# Recognizing the toxin RelE with a nanobody

A surface that mixes charged and nonpolar groups poses two problems at once. Its greasy side chains favor burial, while its polar groups resist losing water unless they are offered a suitable partner. The site studied here, on the addiction module toxin RelE from Hyphomicrobiales, is such a surface, with acidic, basic and aromatic residues spread over strands, loops and helices. All structures and binding outcomes below are computer predictions, with nothing measured.

Target sequence: MVALHRTRRFDKRVAALGSEERTRALKSLKQFLADPRHPSLHFEKLSGSDYRTIRVDMNFRIVMLQNFDGSFDLIDVDSHSTIYNKYG

Starting nanobody: EVQLVESGGGVVQPGGSLRLSCAASGSTRIVQALAWYRQAPGKQRELVALIKVDGSIDSADSVKGRFTISRVNAKDTVYLQMNSLRPEDTALYYCYMEKYEDGSKVDYWGQGTLVTVSS

The predicted pose of the binder on its target:
């Protein structure tokens, strides 16, 4: 089972989402905990960086960093284009 | 802040073996890479072996097949198993950690442990 660790930045970003986006983000995290390889998540590493992402919906992604013990730290949630510019 | 402490260095004859350990204290979250570097007198510091958070390993050509980097998940400890040691392996060996702190990637270095290969 995958463990997740929230950061203060991530919590603030989630709280700033609209209610539908927040609900979808939480659903994606629950799916990730159950099965990180589920095709709908599109779990992938951003080329040229340490960051990994999962899909929230057409527009939004959750950004995370892997730990050596197999857990992940949740770093950010934002639009795909913004994520690419910030982290990719 | 993280502090890295190496141990296991010493004097060994050619063909011998040593196992280096590096213990980390402090905050070790979001570590992305752990490595061993070495520096012989009058030479530049060089990478010996590196393990990334995804499990991938890179080693210098000069040590491939002889040195193995490893770590234990339950401990904040990284190891370097050194076999078939040669006089040219004589150096100060440094532990290295790359991690994220406050959104920025930062590096930590140990003070080093001396390995001398001599008859």
């Amino acid at each position: 089972m995958v463990a997740l660790h929230r950061t203060r930045r991530f919590d603030k970003r989630v709280a700033a989402l609209g209610s539908e986006e927040r609900t979808r983000a939480l659903k994606s995290l629950k799916q990730f905990l159950a099965d990180p390889r589920h095709p709908s998540l599109h779990f992938e590493k951003l080329s040229g960086s340490d960051y990994r992402t999962i899909r929230v919906d057409m527009n939004f992604r959750i950004v995370m960093l892997q730990n050596f013990d197999g857990s992940f730290d949740l770093i950010d949630v934002d639009s795909h284009s913004t994520i690419y510019n910030k982290y990719g | 802040e993280v502090q890295l402490v190496e141990s296991g260095g010493g004097v060994v004859q050619p063909g011998g073996s040593l196992r280096l350990s590096c213990a980390a204290s402090g905050s070790t979250r979001i570590v992305q890479a752990l490595a061993w570097y070495r520096q012989a007198p009058g030479k530049q510091r060089e990478l010996v072996a590196l393990i990334k958070v995804d499990g991938s390993i890179d080693s210098a050509d000069s040590v491939k097949g002889r040195f193995t980097i490893s770590r234990v998940n339950a401990k904040d400890t990284v190891y370097l198993q050194m076999n078939s040691l040669r006089p040219e392996d004589t150096a100060l060996y440094y532990c290295y950690m790359e991690k994220y702190e406050d959104g920025s990637k930062v590096d930590y270095w140990g003070q080093g442990t001396l390995v001398t290969v001599s008859s």

Numbering runs sequentially along each chain, without an antibody scheme. At the outset, the binder's CDR1 lies along the target's H5, L65, Q66, N67, F68 and D73, with CDR2 also meeting residues 66 to 68. CDR3 gathers around the target's loop residues D50 and Y51. Each mutant is made from the running best, initially the starting nanobody, and compared with it.

## Y to D at position 100

Aspartate at this CDR3 position scores far below the starting design. The original tyrosine hydrogen-bonds to the target's D50 and packs against D50, Y51 and L65. The mutant has no reliable modelled pose, plausibly because the change removes a broad ring and brings a negative charge toward another. Y100 stays.

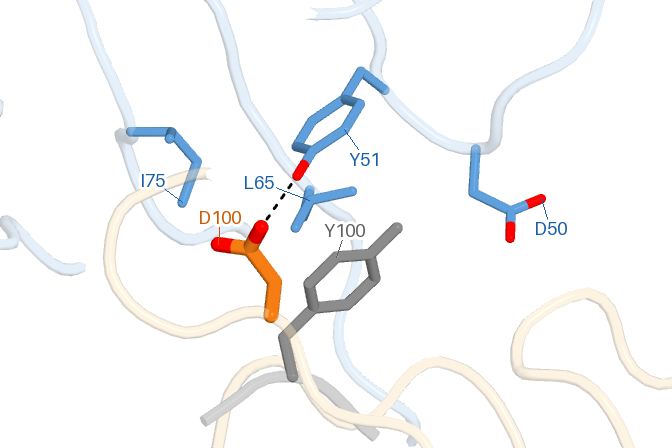
Y to D at position 100 near target D50, Y51, L65 and I75, with the old side chain gray, the new one orange and target residues blue. Throughout, dashed lines are the polar contacts of just the one model drawn; the description keeps to bonds found in a majority of the models.

## R to K at position 29 and V to I at position 31

These two CDR1 changes together are predicted to weaken binding. The binder's R29 forms a salt bridge with target D73 and both hydrogen-bonds to and packs against H5, whereas lysine only grazes that area. Isoleucine rests on target F68 as valine does. The lost arginine contacts are the likelier cause, though the changes are not separated, and neither is kept.

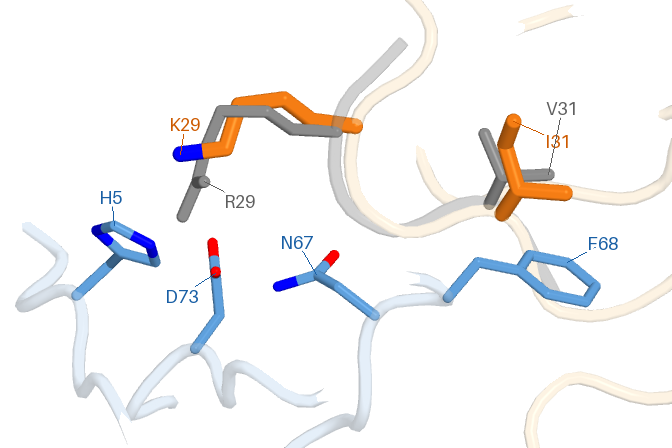
R to K at position 29 and V to I at position 31, with target H5, N67, F68 and D73.

## Y to K at position 100 and K to T at position 105

With lysine at 100 and threonine at 105, the modelled interaction gets much weaker. The new lysine makes a salt bridge to target D50 and still touches L65, but lacks the tyrosine's packing on Y51. Threonine loses the bridge that binder K105 makes to D50. Either loss could matter, and both changes are dropped.

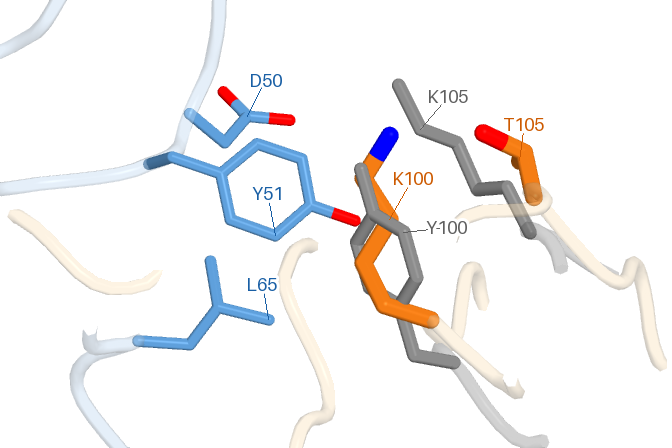
Y to K at position 100 and K to T at position 105, with target D50, Y51 and L65.

## K to T at position 105

Threonine at 105 alone ranks far worse than the running best. No dependable pose emerges, suggesting that the lysine's salt bridge to target D50 helps anchor the starting design. This change could account for the preceding result by itself, leaving the effect of lysine at 100 unresolved. K105 is retained.

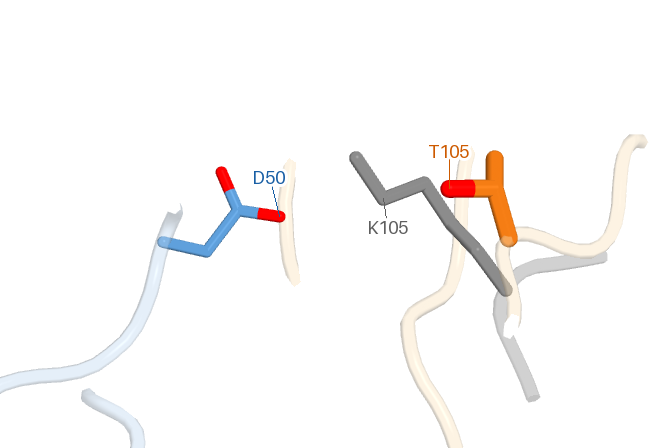
K to T at position 105 near target D50, with the mutant laid onto the earlier design's pose.

## R to P at position 29

Proline at 29 scores below the running best. It has neither charge nor reach, and the arginine's contacts with target H5 and D73 dwindle to a faint touch on D73. Since lysine also fails to reproduce those contacts, arginine's flat, multiply hydrogen-bonding guanidinium group probably suits this spot on the strands. R29 remains.

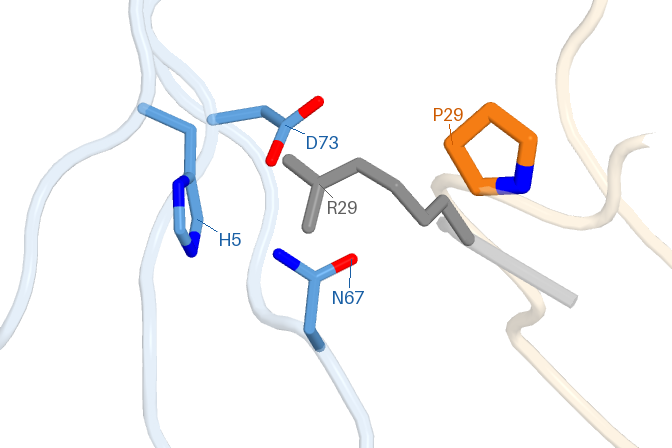
R to P at position 29, with target H5, N67 and D73.

## E to Y at position 98 and S to E at position 104

This pair of CDR3 changes is predicted to strengthen binding, and the mutant becomes the running best. The binder's E98 sits close to target D50, acid against acid; tyrosine instead packs on D50 and hydrogen-bonds to it. Position 104 makes no lasting target contact before or after. Trading repulsion for a hydrogen bond is the natural explanation, although neither change is tested alone. The binder's K105 also loses its bridge to D50, so that contact appears dispensable in this setting.

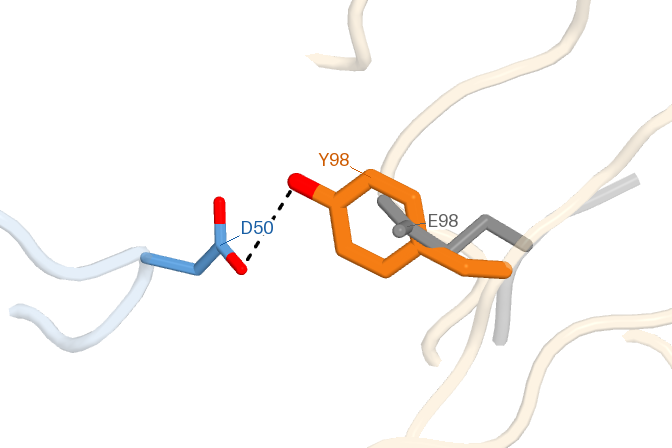
E to Y at position 98, with target D50.

## G to I at position 103

The modelled interaction gets stronger with isoleucine at 103, and the change is carried forward. Glycine only brushes target Y51, while isoleucine packs against the helical residues R9 and Y87. The neighboring binder residue D102 gains a salt bridge to R9. An arginine offers both a hydrocarbon stem and a charged tip, and a nonpolar residue beside an acid can plausibly use both.

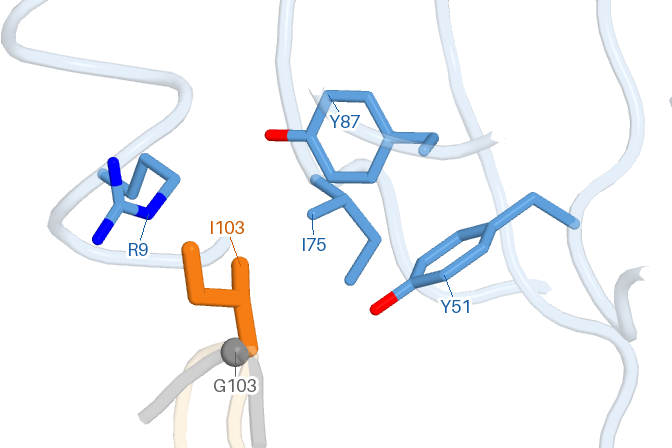
G to I at position 103, with target R9, Y51, I75 and Y87.

## I to G at position 30

Glycine at this CDR1 position ranks better and joins the running best. The isoleucine's packing on target L65 and D73 disappears, as does the hydrogen bond from binder R29 to target H5, while the backbone hydrogen bond to target N67 survives. These contacts do not explain the gain. Perhaps a branched side chain strains the loop or shields D73 from water.

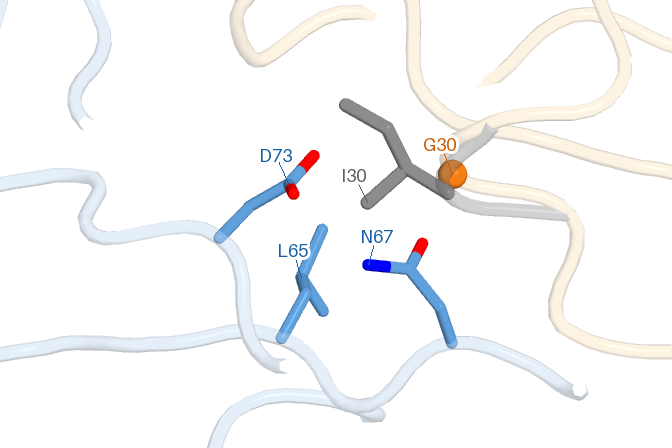
I to G at position 30, with target L65, N67 and D73.

## Y to W at position 98 and I to G at position 103

Tryptophan at 98 combined with a return to glycine at 103 scores far below the running best. Tryptophan packs on target D50 without the tyrosine's hydrogen bond. Glycine gives up the packing on target R9 and Y87, and binder D102 loses its bridge to R9. Both changes remove contacts, so the cost cannot be apportioned, and the mutant is set aside.

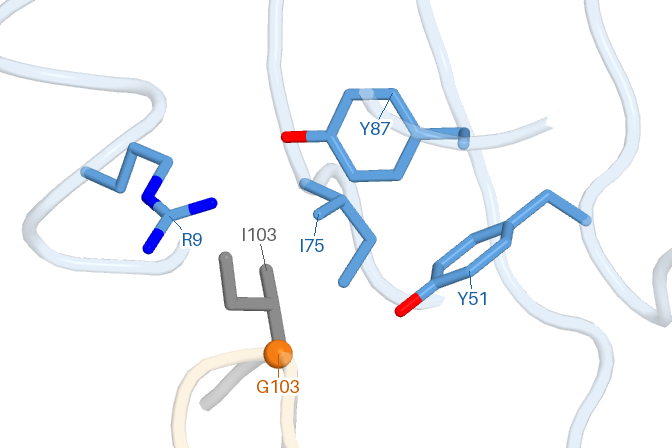
I to G at position 103, with target R9, Y51, I75 and Y87.

## I to N at position 51 and D to E at position 102

Together, these changes are predicted to weaken binding and are not adopted. Binder position 51, in CDR2, hardly meets target F68 with either residue. The longer acid at 102 moves its salt bridge from target R9 to R8, and framework R71 gains a hydrogen bond to the F68 backbone. The switch of partner may be unfavorable, or asparagine may unsettle CDR2; the contacts do not decide.

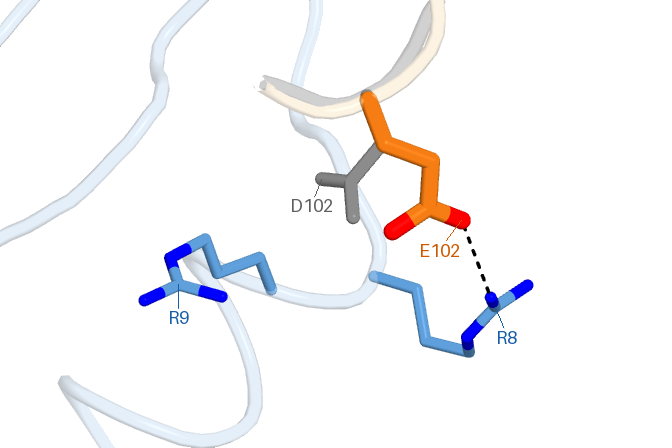
D to E at position 102, with target R8 and R9.

## L to I at position 34

Isoleucine at 34 scores about level with the running best, so leucine stays. Both isomers pack against target F68, suggesting that this CDR1 contact is insensitive to where the side chain branches.

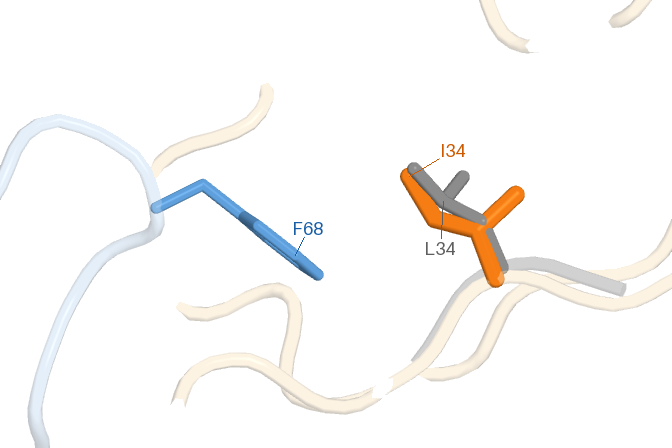
L to I at position 34, with target F68.

## A to G at position 33

The modelled interaction gets weaker with glycine at 33, and alanine is kept. Either residue makes only marginal contact with target F68, so the interface gives no clear reason. Removing the methyl group may loosen CDR1 between two residues that do engage the target.

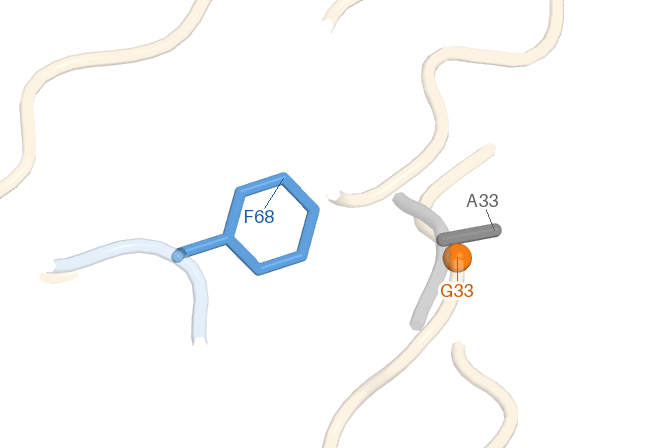
A to G at position 33, with target F68.

## G to A at position 30

Alanine at 30 leaves predicted binding essentially unchanged, and the running best keeps glycine. The backbone hydrogen bond to target N67 persists. Because alanine does about as well, the earlier gain over isoleucine probably reflects reduced bulk more than glycine's special flexibility.

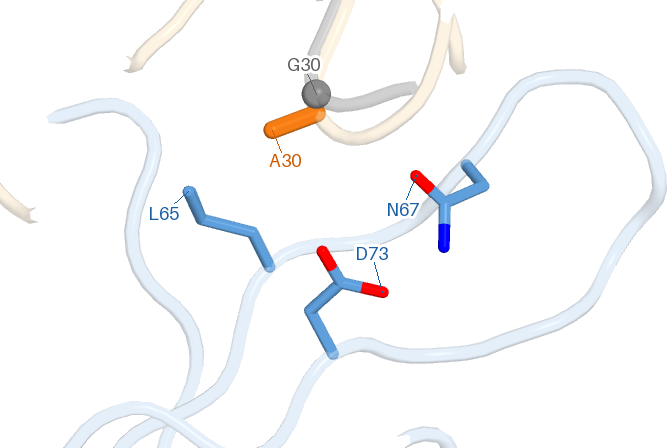
G to A at position 30, with target L65, N67 and D73.

## Y to F at position 100

Phenylalanine at 100 ranks far worse, so tyrosine is retained. The ring still packs against target D50, Y51 and L65, but without a hydroxyl it cannot hydrogen-bond to D50. Covering a carboxylate without giving it a donor is generally costly, which likely explains the drop. A close approach of like charges, binder K52 and target K45, disappears without rescuing the mutant.

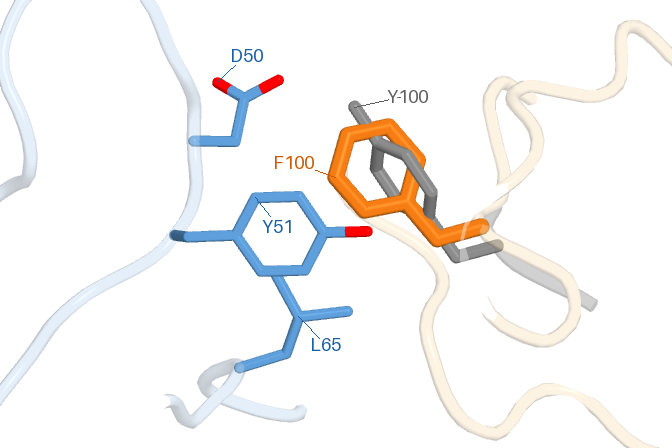
Y to F at position 100, with target D50, Y51 and L65.

## V to D at position 53

Aspartate at this CDR2 position is predicted to weaken binding greatly and is discarded. Valine packs against target Q66, N67 and F68. Aspartate keeps only the F68 contact and forms a salt bridge with target R52. The new ion pair apparently cannot repay the lost packing and the cost of stripping water from an acid.

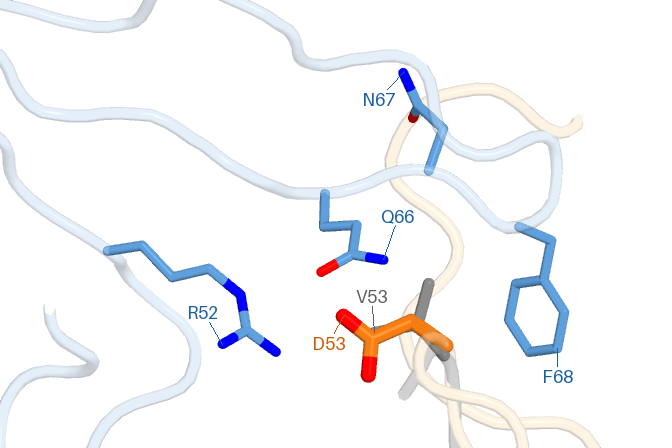
V to D at position 53, with target R52, Q66, N67 and F68.

## L to F at position 34

With phenylalanine at 34, the mutant ranks about the same, and leucine again stays. The ring packs on target F68 as leucine and isoleucine do. This position seems to accept several hydrophobic shapes, with no evident reward for pairing two aromatics.

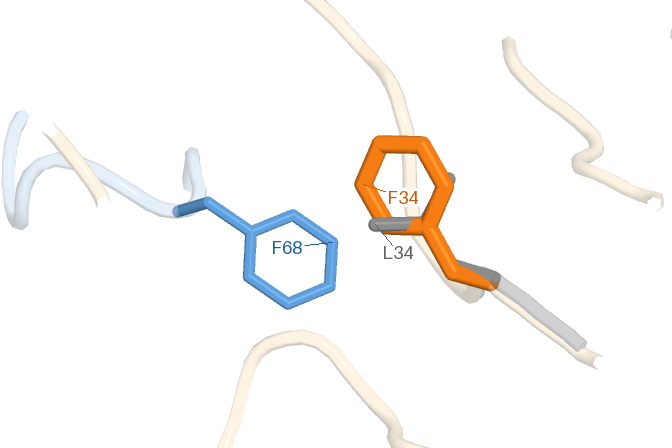
L to F at position 34, with target F68.

## V to R at position 53

Arginine at 53 scores below the running best and is not kept. It preserves valine's packing partners and adds a hydrogen bond to target Q66, but brings positive charge near target R52. Elsewhere, binder Q32 gains packing on target L65, while binder Y98 loses its hold on D50. With both charges disfavored, a compact neutral side chain seems the better fit.

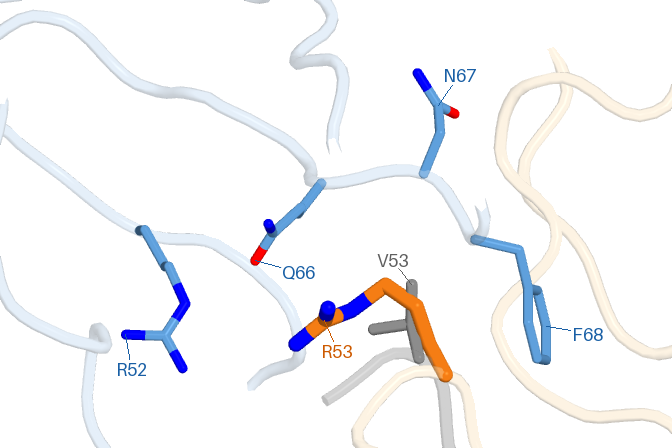
V to R at position 53, with target R52, Q66, N67 and F68.

## Y to W at position 98

Tryptophan at 98 alone makes the modelled interaction much weaker, so tyrosine remains. The indole packs on target D50 but makes no hydrogen bond to it, and a new bond from binder R71 to the target's F68 backbone does not compensate. This change thus suffices for a large loss even with I103 present. As at position 100, the ring seems to need a well-placed donor.

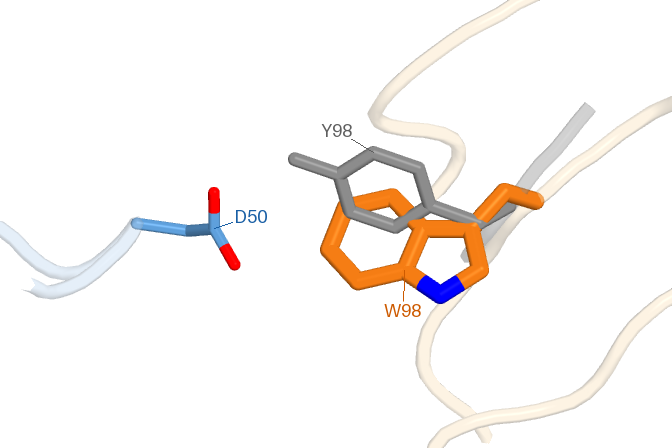
Y to W at position 98, with target D50.

## The resulting design

The best design overall carries I to G at position 30, E to Y at position 98, G to I at position 103 and S to E at position 104. It ranks far better than the start, and its interface is predicted with confidence.

Final sequence: EVQLVESGGGVVQPGGSLRLSCAASGSTRGVQALAWYRQAPGKQRELVALIKVDGSIDSADSVKGRFTISRVNAKDTVYLQMNSLRPEDTALYYCYMYKYEDIEKVDYWGQGTLVTVSS

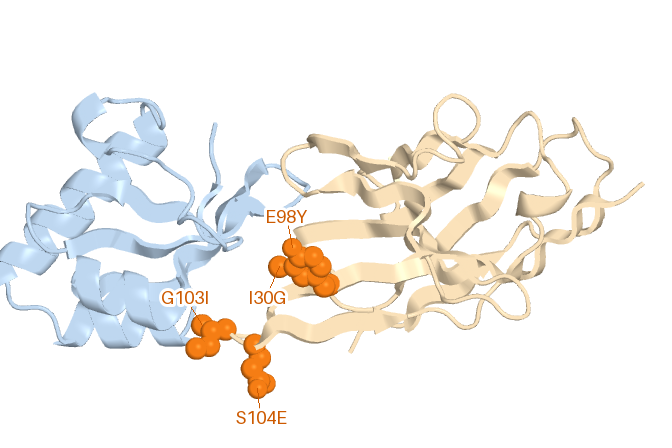
The whole final complex, with the target pale blue, the binder pale orange and side chains that differ from the start as orange spheres.

## What this target wants from a binder

The predictions favor tyrosines at binder positions 98 and 100, each packing against and hydrogen-bonding to target D50, with Y100 also covering Y51 and L65. They favor isoleucine at 103 against the target's R9 and Y87, accompanied by aspartate at 102 to pair with R9.

In CDR1, the preferred residues are arginine at 29 for target H5 and D73, glycine or alanine at 30, where the backbone bonds to target N67, and alanine over glycine at 33. Target F68 is surrounded by binder V31, L34, V53 and R71. Of these, position 34 accepts leucine, isoleucine or phenylalanine, while 53 does best with valine among the residues tried.

The predictions disfavor acids facing target D50, rings that cover it without a hydrogen bond, bulk at binder position 30 and either charge at 53. On this surface, a new salt bridge is not expected to help if it costs well-matched packing.